Q: The target is the reactive intermediate deaminase TdcF: MAQVIPVDLPDLGQPFSWATRAAGMTFTAQGPVRGDGTIETGSIEAQARLTFENLRRTLAAGGLRLHDVAQVLIYLTEDEDMRAVDRVYRTFFDAPYPNRSTVVVKALVVPGMRIEIVAYAAACDAPARATTNSPI

The starting antibody Fv is: VH: QVQLVQSGAEVKKPGSSVKVSCKASGGSFSYHVISWVRQAPGQGLEWMGGIFSLLTTTNYAQKFQGRVTITADESTSTAYMELSSLRSEDTAVYYCARTSRKPGSGLAFDIWGQGTMVTVSS VL: DIQMTQSPSTLSASVGDRVTITCRASQSIERYVAWYQQKPGKAPKLLIYKAKKLESGVPSRFSGSGSGTEFTLTISSLQPDDFATYYCQQANSYPLTFGGGTKVEIK

Backbone model:
Amino acid sequence: MAQVIPVDLPDLGQPFSWATRAAGMTFTAQGPVRGDGTIETGSIEAQARLTFENLRRTLAAGGLRLHDVAQVLIYLTEDEDMRAVDRVYRTFFDAPYPNRSTVVVKALVVPGMRIEIVAYAAACDAPARATTNSPI
Amino acid sequence: QVQLVQSGAEVKKPGSSVKVSCKASGGSFSYHVISWVRQAPGQGLEWMGGIFSLLTTTNYAQKFQGRVTITADESTSTAYMELSSLRSEDTAVYYCARTSRKPGSGLAFDIWGQGTMVTVSS
Amino acid sequence: DIQMTQSPSTLSASVGDRVTITCRASQSIERYVAWYQQKPGKAPKLLIYKAKKLESGVPSRFSGSGSGTEFTLTISSLQPDDFATYYCQQANSYPLTFGGGTKVEIK
Repeated sequence: MAQVIPVDLPDLGQPFSWATRAAGMTFTAQGPVRGDGTIETGSIEAQARLTFENLRRTLAAGGLRLHDVAQVLIYLTEDEDMRAVDRVYRTFFDAPYPNRSTVVVKALVVPGMRIEIVAYAAACDAPARATTNSPI
Repeated sequence: QVQLVQSGAEVKKPGSSVKVSCKASGGSFSYHVISWVRQAPGQGLEWMGGIFSLLTTTNYAQKFQGRVTITADESTSTAYMELSSLRSEDTAVYYCARTSRKPGSGLAFDIWGQGTMVTVSS
Repeated sequence: DIQMTQSPSTLSASVGDRVTITCRASQSIERYVAWYQQKPGKAPKLLIYKAKKLESGVPSRFSGSGSGTEFTLTISSLQPDDFATYYCQQANSYPLTFGGGTKVEIK
């Protein structure tokens, strides 16, 4: 049974949780949602920045950081936006990067929204995952 | 064929309110933002606000905040705009319009209602 | 708020002329500009979105260009049906805003 992680993001009145935890994994979906629940519809850079800030805030609520992210799925509505999203992405993530898949979709549910992400994160748990190497 | 059909012309006194309806037919209603745009005689277009009924979210232009209320009834595919505390400068044609969902259209309006003349006079 | 400055406000032209209307945004709207045609007593009609994409059913004599803050609408050979008022609109972010309009009149 998945546990809901309480997150200091607005309740949008829709049937979803901002983050859940199950089987040692944290699951979250994020978009450019402002603190008042409205959507940032401005430039793709502004939307992406808010989206990844919301990811960071959500992970922190579960005791995780961005370097704990294993995979990011990025959904865009415009292929031209990829370069700007990458520029913002590099201000949030450092090498070694998480696994990533980026696709362009026909639309996102909210008009004017140009990016949405899904992220999967895991804390380092039993040594089997960590392999005992000390690369740091 | 997608159409937005608006309620008929209104004559109102200063200080009263008006409620204009906009009924969608021939297409999805809740998947589009329905916005209201007014045009005073001989003047340009002025966006007032809009509603995304699927998620019941609204946005208003600051100029109209506190005087305009935009609602929707999904069961009838109808949006409403109510403007209160009317004054003579609110005399205008009021249009409803829906956002396009074509890729890359952003918040552009692809379908417009026929317009509703609201005249405010004593 | 993003202000849209449209010029000229009025333009006199003859059938067959090439007509160009410009619109400037107060900050970058990328390519998210739309252009509308409005005839007297009628609702606006979408001509162009994403700066240069023609809406279905719009004649190919209409074209758009620009990005960032500067945009143009061009009618390559003006036809009698094209005498109307034209508006640009930024379709990037709320609040949505329009240019002041350009009335294209018979010379």

A: All structures and binding effects here are computed predictions, not measurements.

Q: With each chain numbered sequentially and target residues unprefixed, the first candidate has the light-chain swaps L:K50Y and L:N92E. L:K50 forms salt bridges with E78 and E80, and L:N92 rests against G42. What happens?

A: It is far less likely to bind, by the model, and has no reliable pose. Removing a positive charge and adding a negative one probably suits this acidic surface poorly, though neither swap is isolated.

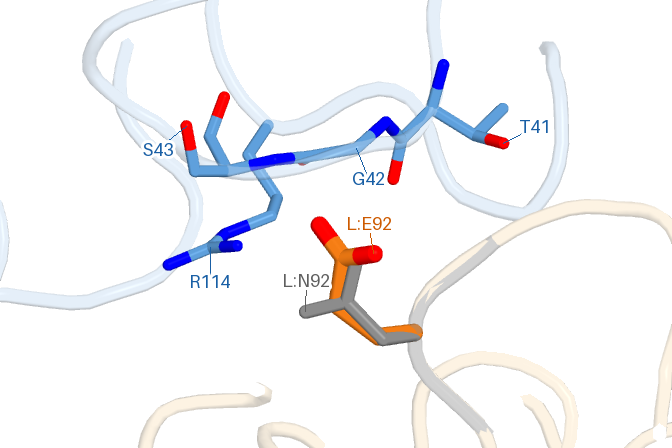
L:N92E is laid onto the parent's pose near T41, G42, S43 and R114, with the old side chain gray, the new one orange and target residues blue. The close-ups each come from a single predicted structure, whose polar contacts are dashed; only those that persist from model to model count as bonds in the text.

Q: What about heavy-chain H:R101M with L:N92R? H:R101 hydrogen-bonds to the backbone of L108 and V109 and touches P111, while L:N92 meets G42.

A: The pair is computed to be strongly unfavorable. The antibody cannot be placed with confidence, so the cause could be the missing hydrogen bonds, a long charged side chain beside G42, or both.

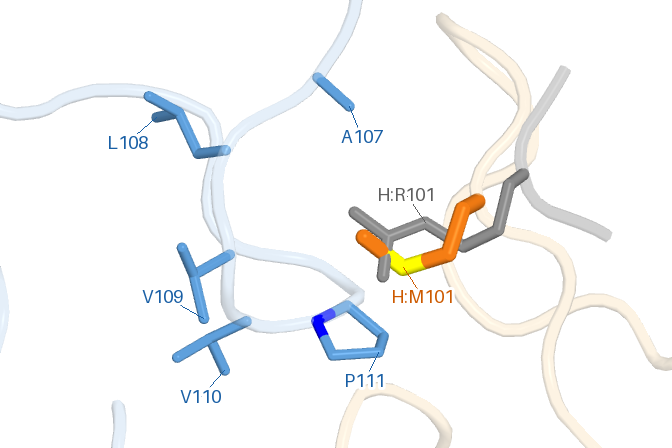
H:R101M is shown beside target residues A107 to P111.

Q: Next come H:G104K and L:S93T. The glycine grazes E78, and the serine grazes T41 and G42.

A: This is expected to be a much weaker binder, with no dependable pose. Lysine might seem to complement E78, but added bulk in either loop may be hard to accommodate.

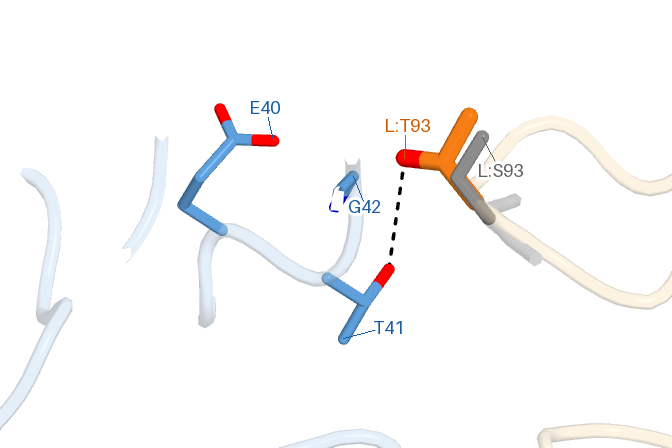
L:S93T is shown with E40, T41 and G42.

Q: And H:P103D alone, where the proline just brushes K106?

A: It is far inferior by the score, so the starting design remains the parent. The pose is uncertain. Proline may hold CDR-H3 in shape, or nearby E78 may repel the aspartate.

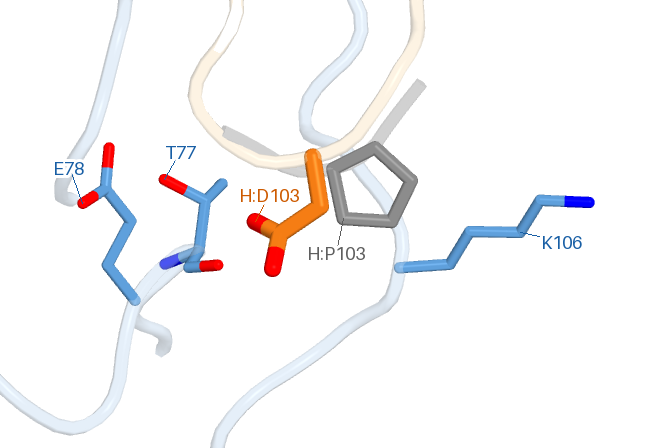
H:P103D appears with T77, E78 and K106.

Q: In CDR-L3, how do L:N92F and L:S93N fare? The old asparagine lies against G42, and the serine scarcely reaches T41 and G42.

A: Together they are computed to be favorable, and this becomes the parent. L:F92 covers G42 and S43, while L:E30 loses its contact with S43. L:N93 hydrogen-bonds to T41 and touches G42. A flat ring plausibly suits the exposed backbone around glycine, though the new hydrogen bond may matter too.

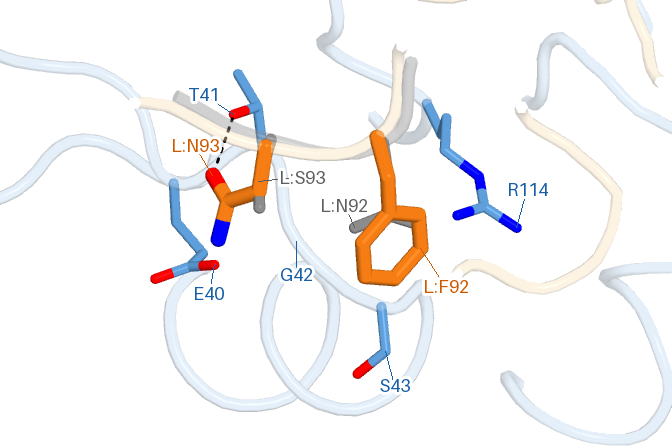
L:N92F and L:S93N are shown with E40 to S43 and R114.

Q: What of L:N93D with L:Y94L? L:N93 has that bond to T41 and contact with G42, and L:Y94 leans on T41.

A: The candidate is less likely to bind, by the model, and is dropped. L:D93 keeps the hydrogen bond and L:F92 gains a backbone bond to G42, but L:L94 hardly reaches T41. Lost aromatic packing or the added negative charge could be responsible.

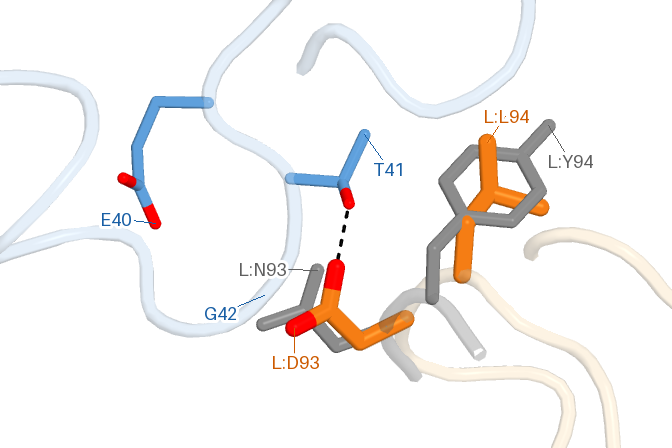
L:N93D and L:Y94L appear beside E40, T41 and G42.

Q: H:R101E reverses the charge of the arginine that bonds to the L108 and V109 backbone and touches P111. What follows?

A: It is about level by the score, and the parent stays. H:E101 makes no lasting contact, and L:K50 loses its bridge to E80. Meanwhile H:Y31 meets V109, H:L54 meets Q14 and H:L55 meets L12, which may compensate. The arginine seems dispensable in this parent.

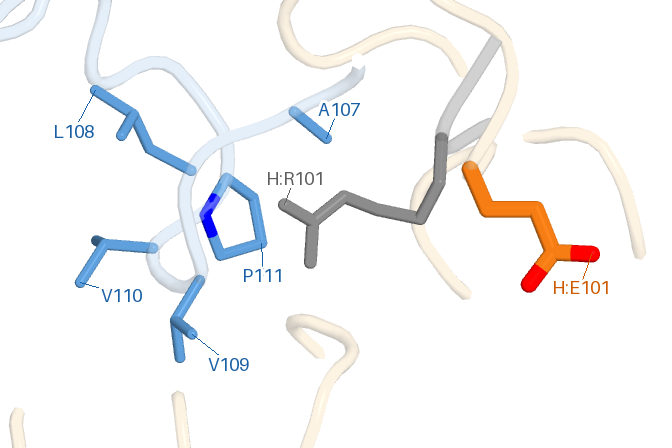
H:R101E is shown alongside A107 to P111.

Q: How about H:L55F with H:G104S? The leucine sits against Q14, and in this parent the glycine's backbone hydrogen-bonds to E78.

A: A stronger binder is expected, and both swaps carry forward. H:F55 spans L12, Q14 and V110, and H:S104 hydrogen-bonds to E78. Contacts also form from H:Y31 to V109, H:L54 to Q14 and H:P103 to K106. The larger ring probably fills a mostly hydrophobic patch, but its contribution cannot be separated from the serine's.

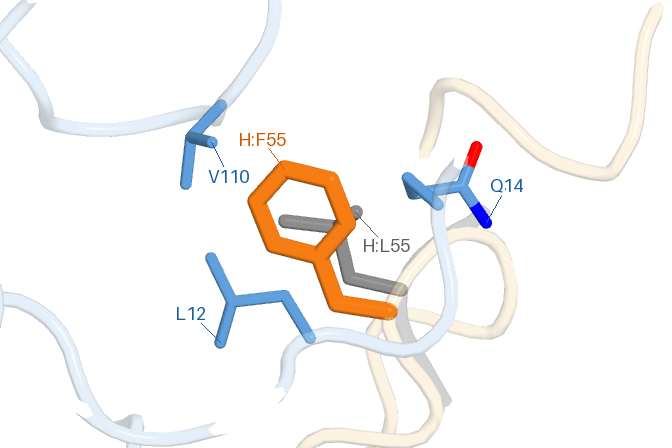
H:L55F is shown with L12, Q14 and V110.

Q: Then there are H:V33L and H:S104V, replacing a valine against P111 and the serine bonded to E78.

A: These are computed to be highly unfavorable and are not kept. H:L33 still touches P111, but H:V104 only skims E78. H:R101 loses L108 and P111, and H:L107 loses G112, although H:P103 gains T77 and A107. Valine lacks serine's hydroxyl, and extra bulk at either site may displace CDR-H3.

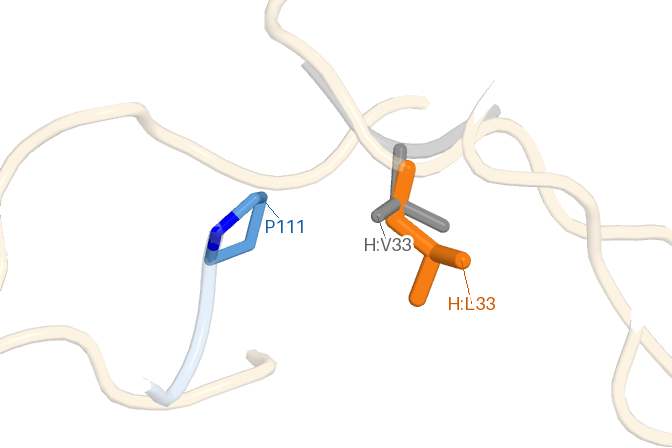
H:V33L appears next to P111.

Q: What does H:L54N do in CDR-H2? The leucine both presses against Q14 and makes a backbone hydrogen bond to it.

A: It is superior by the score and becomes the parent. H:N54 keeps the bond without the packing, and H:T99 replaces H:R101 against P111. The contacts do not clearly explain the gain; perhaps a polar residue suits this spot beside glutamine.

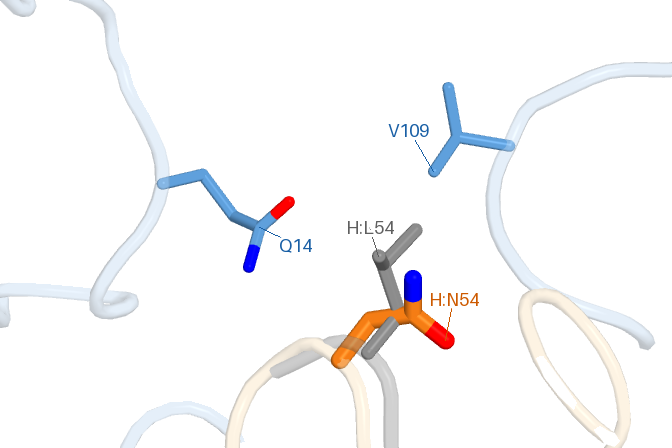
H:L54N is shown with Q14 and V109.

Q: And H:S28D with L:K53Y, where neither original residue touches the target consistently?

A: The pair is computed to be roughly neutral, so the parent stays. Neither new residue engages the target, which probably explains why the charge changes matter little.

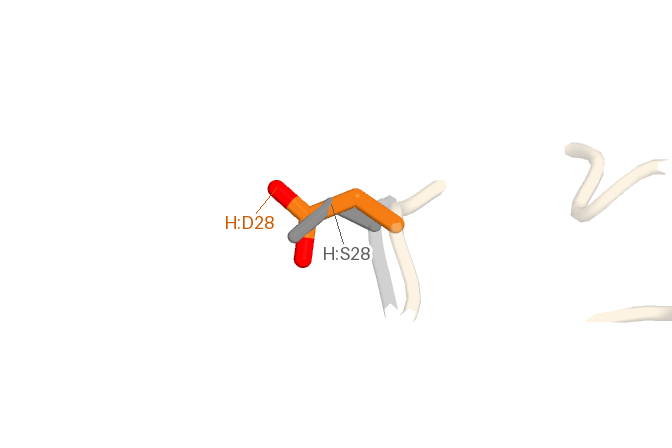
H:S28D is shown with no target residue close enough to draw.

Q: What about L:K53Y alone, replacing that same unengaged CDR-L2 lysine?

A: It is about as likely to bind, by the model, and is not adopted. The tyrosine finds no stable partner, and a new contact between H:L107 and T41 brings no evident benefit.

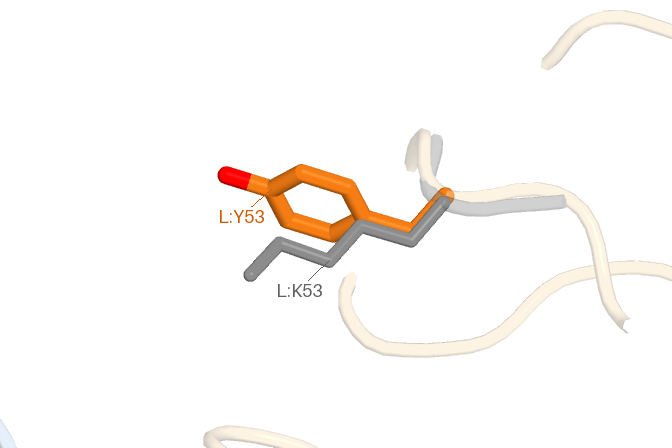
L:K53Y is shown with no target residue within drawing range.

Q: H:T57S trims a methyl group from a threonine resting on G37. How does it compare?

A: Binding is expected to be similar, and the parent is retained. H:S57 hydrogen-bonds to the G37 backbone and touches T38, apparently an even trade.

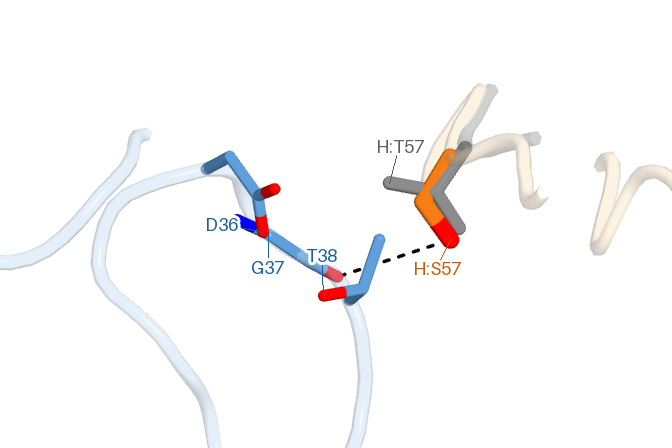
H:T57S appears with D36, G37 and T38.

Q: And H:N54L with H:T58A? The asparagine has its backbone bond to Q14, and the threonine lightly brushes T38.

A: This is inferior by the score. H:L54 keeps the bond and again presses on Q14, while H:A58 still only brushes T38. H:F55 gains I39 and H:N59 gains T38, but H:T57 loses G37 and H:T99 loses P111. That fits the earlier preference for H:N54, although the alanine may contribute.

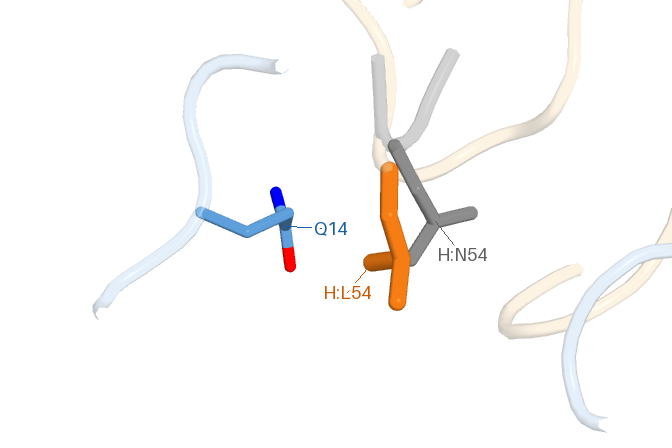
H:N54L is shown beside Q14.

Q: Which design is best overall?

A: The one carrying H:L54N, H:L55F, H:G104S, L:N92F and L:S93N. It has a confidently predicted interface and is expected to be a much stronger binder than the start: VH: QVQLVQSGAEVKKPGSSVKVSCKASGGSFSYHVISWVRQAPGQGLEWMGGIFSNFTTTNYAQKFQGRVTITADESTSTAYMELSSLRSEDTAVYYCARTSRKPSSGLAFDIWGQGTMVTVSS VL: DIQMTQSPSTLSASVGDRVTITCRASQSIERYVAWYQQKPGKAPKLLIYKAKKLESGVPSRFSGSGSGTEFTLTISSLQPDDFATYYCQQAFNYPLTFGGGTKVEIK

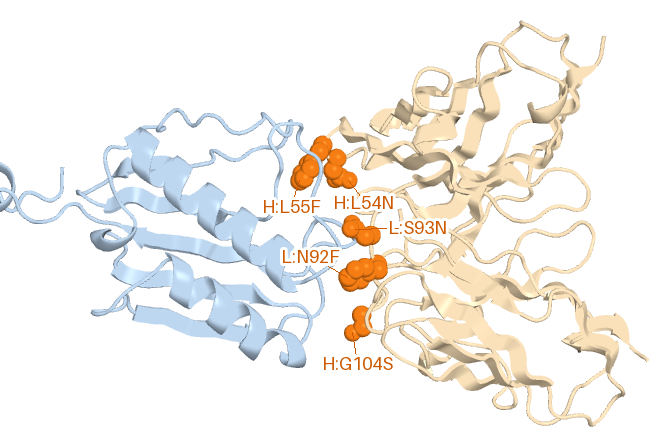
The final complex shows the target in pale blue, the binder in pale orange and side chains that differ from the start as orange spheres.

Q: What does this target want from a binder?

A: The predictions favor hydrophobic cover over V109 to P111, supplied by H:Y31, H:V33, H:F52 and H:L107, with aromatic H:F55 extending to L12 and polar H:N54 beside Q14. Along T41 to S43, they favor aromatic L:F92 and L:Y94 around a neutral hydrogen-bonding L:N93.

The acidic E78 and E80 are met by positive L:K50 and L:R31 and by hydrogen bonds from L:Y32 and small H:S104, while L:E30 pairs with R114. H:R101 and H:T57 each tolerate a swap without gain.

The clearest thing to avoid is aspartate in place of H:P103. The predictions also disfavor charge at L:92 or L:93, residues larger than serine at H:104, leucine at H:33, and losing L:K50 or L:Y94, though those lessons come from paired swaps and are less certain.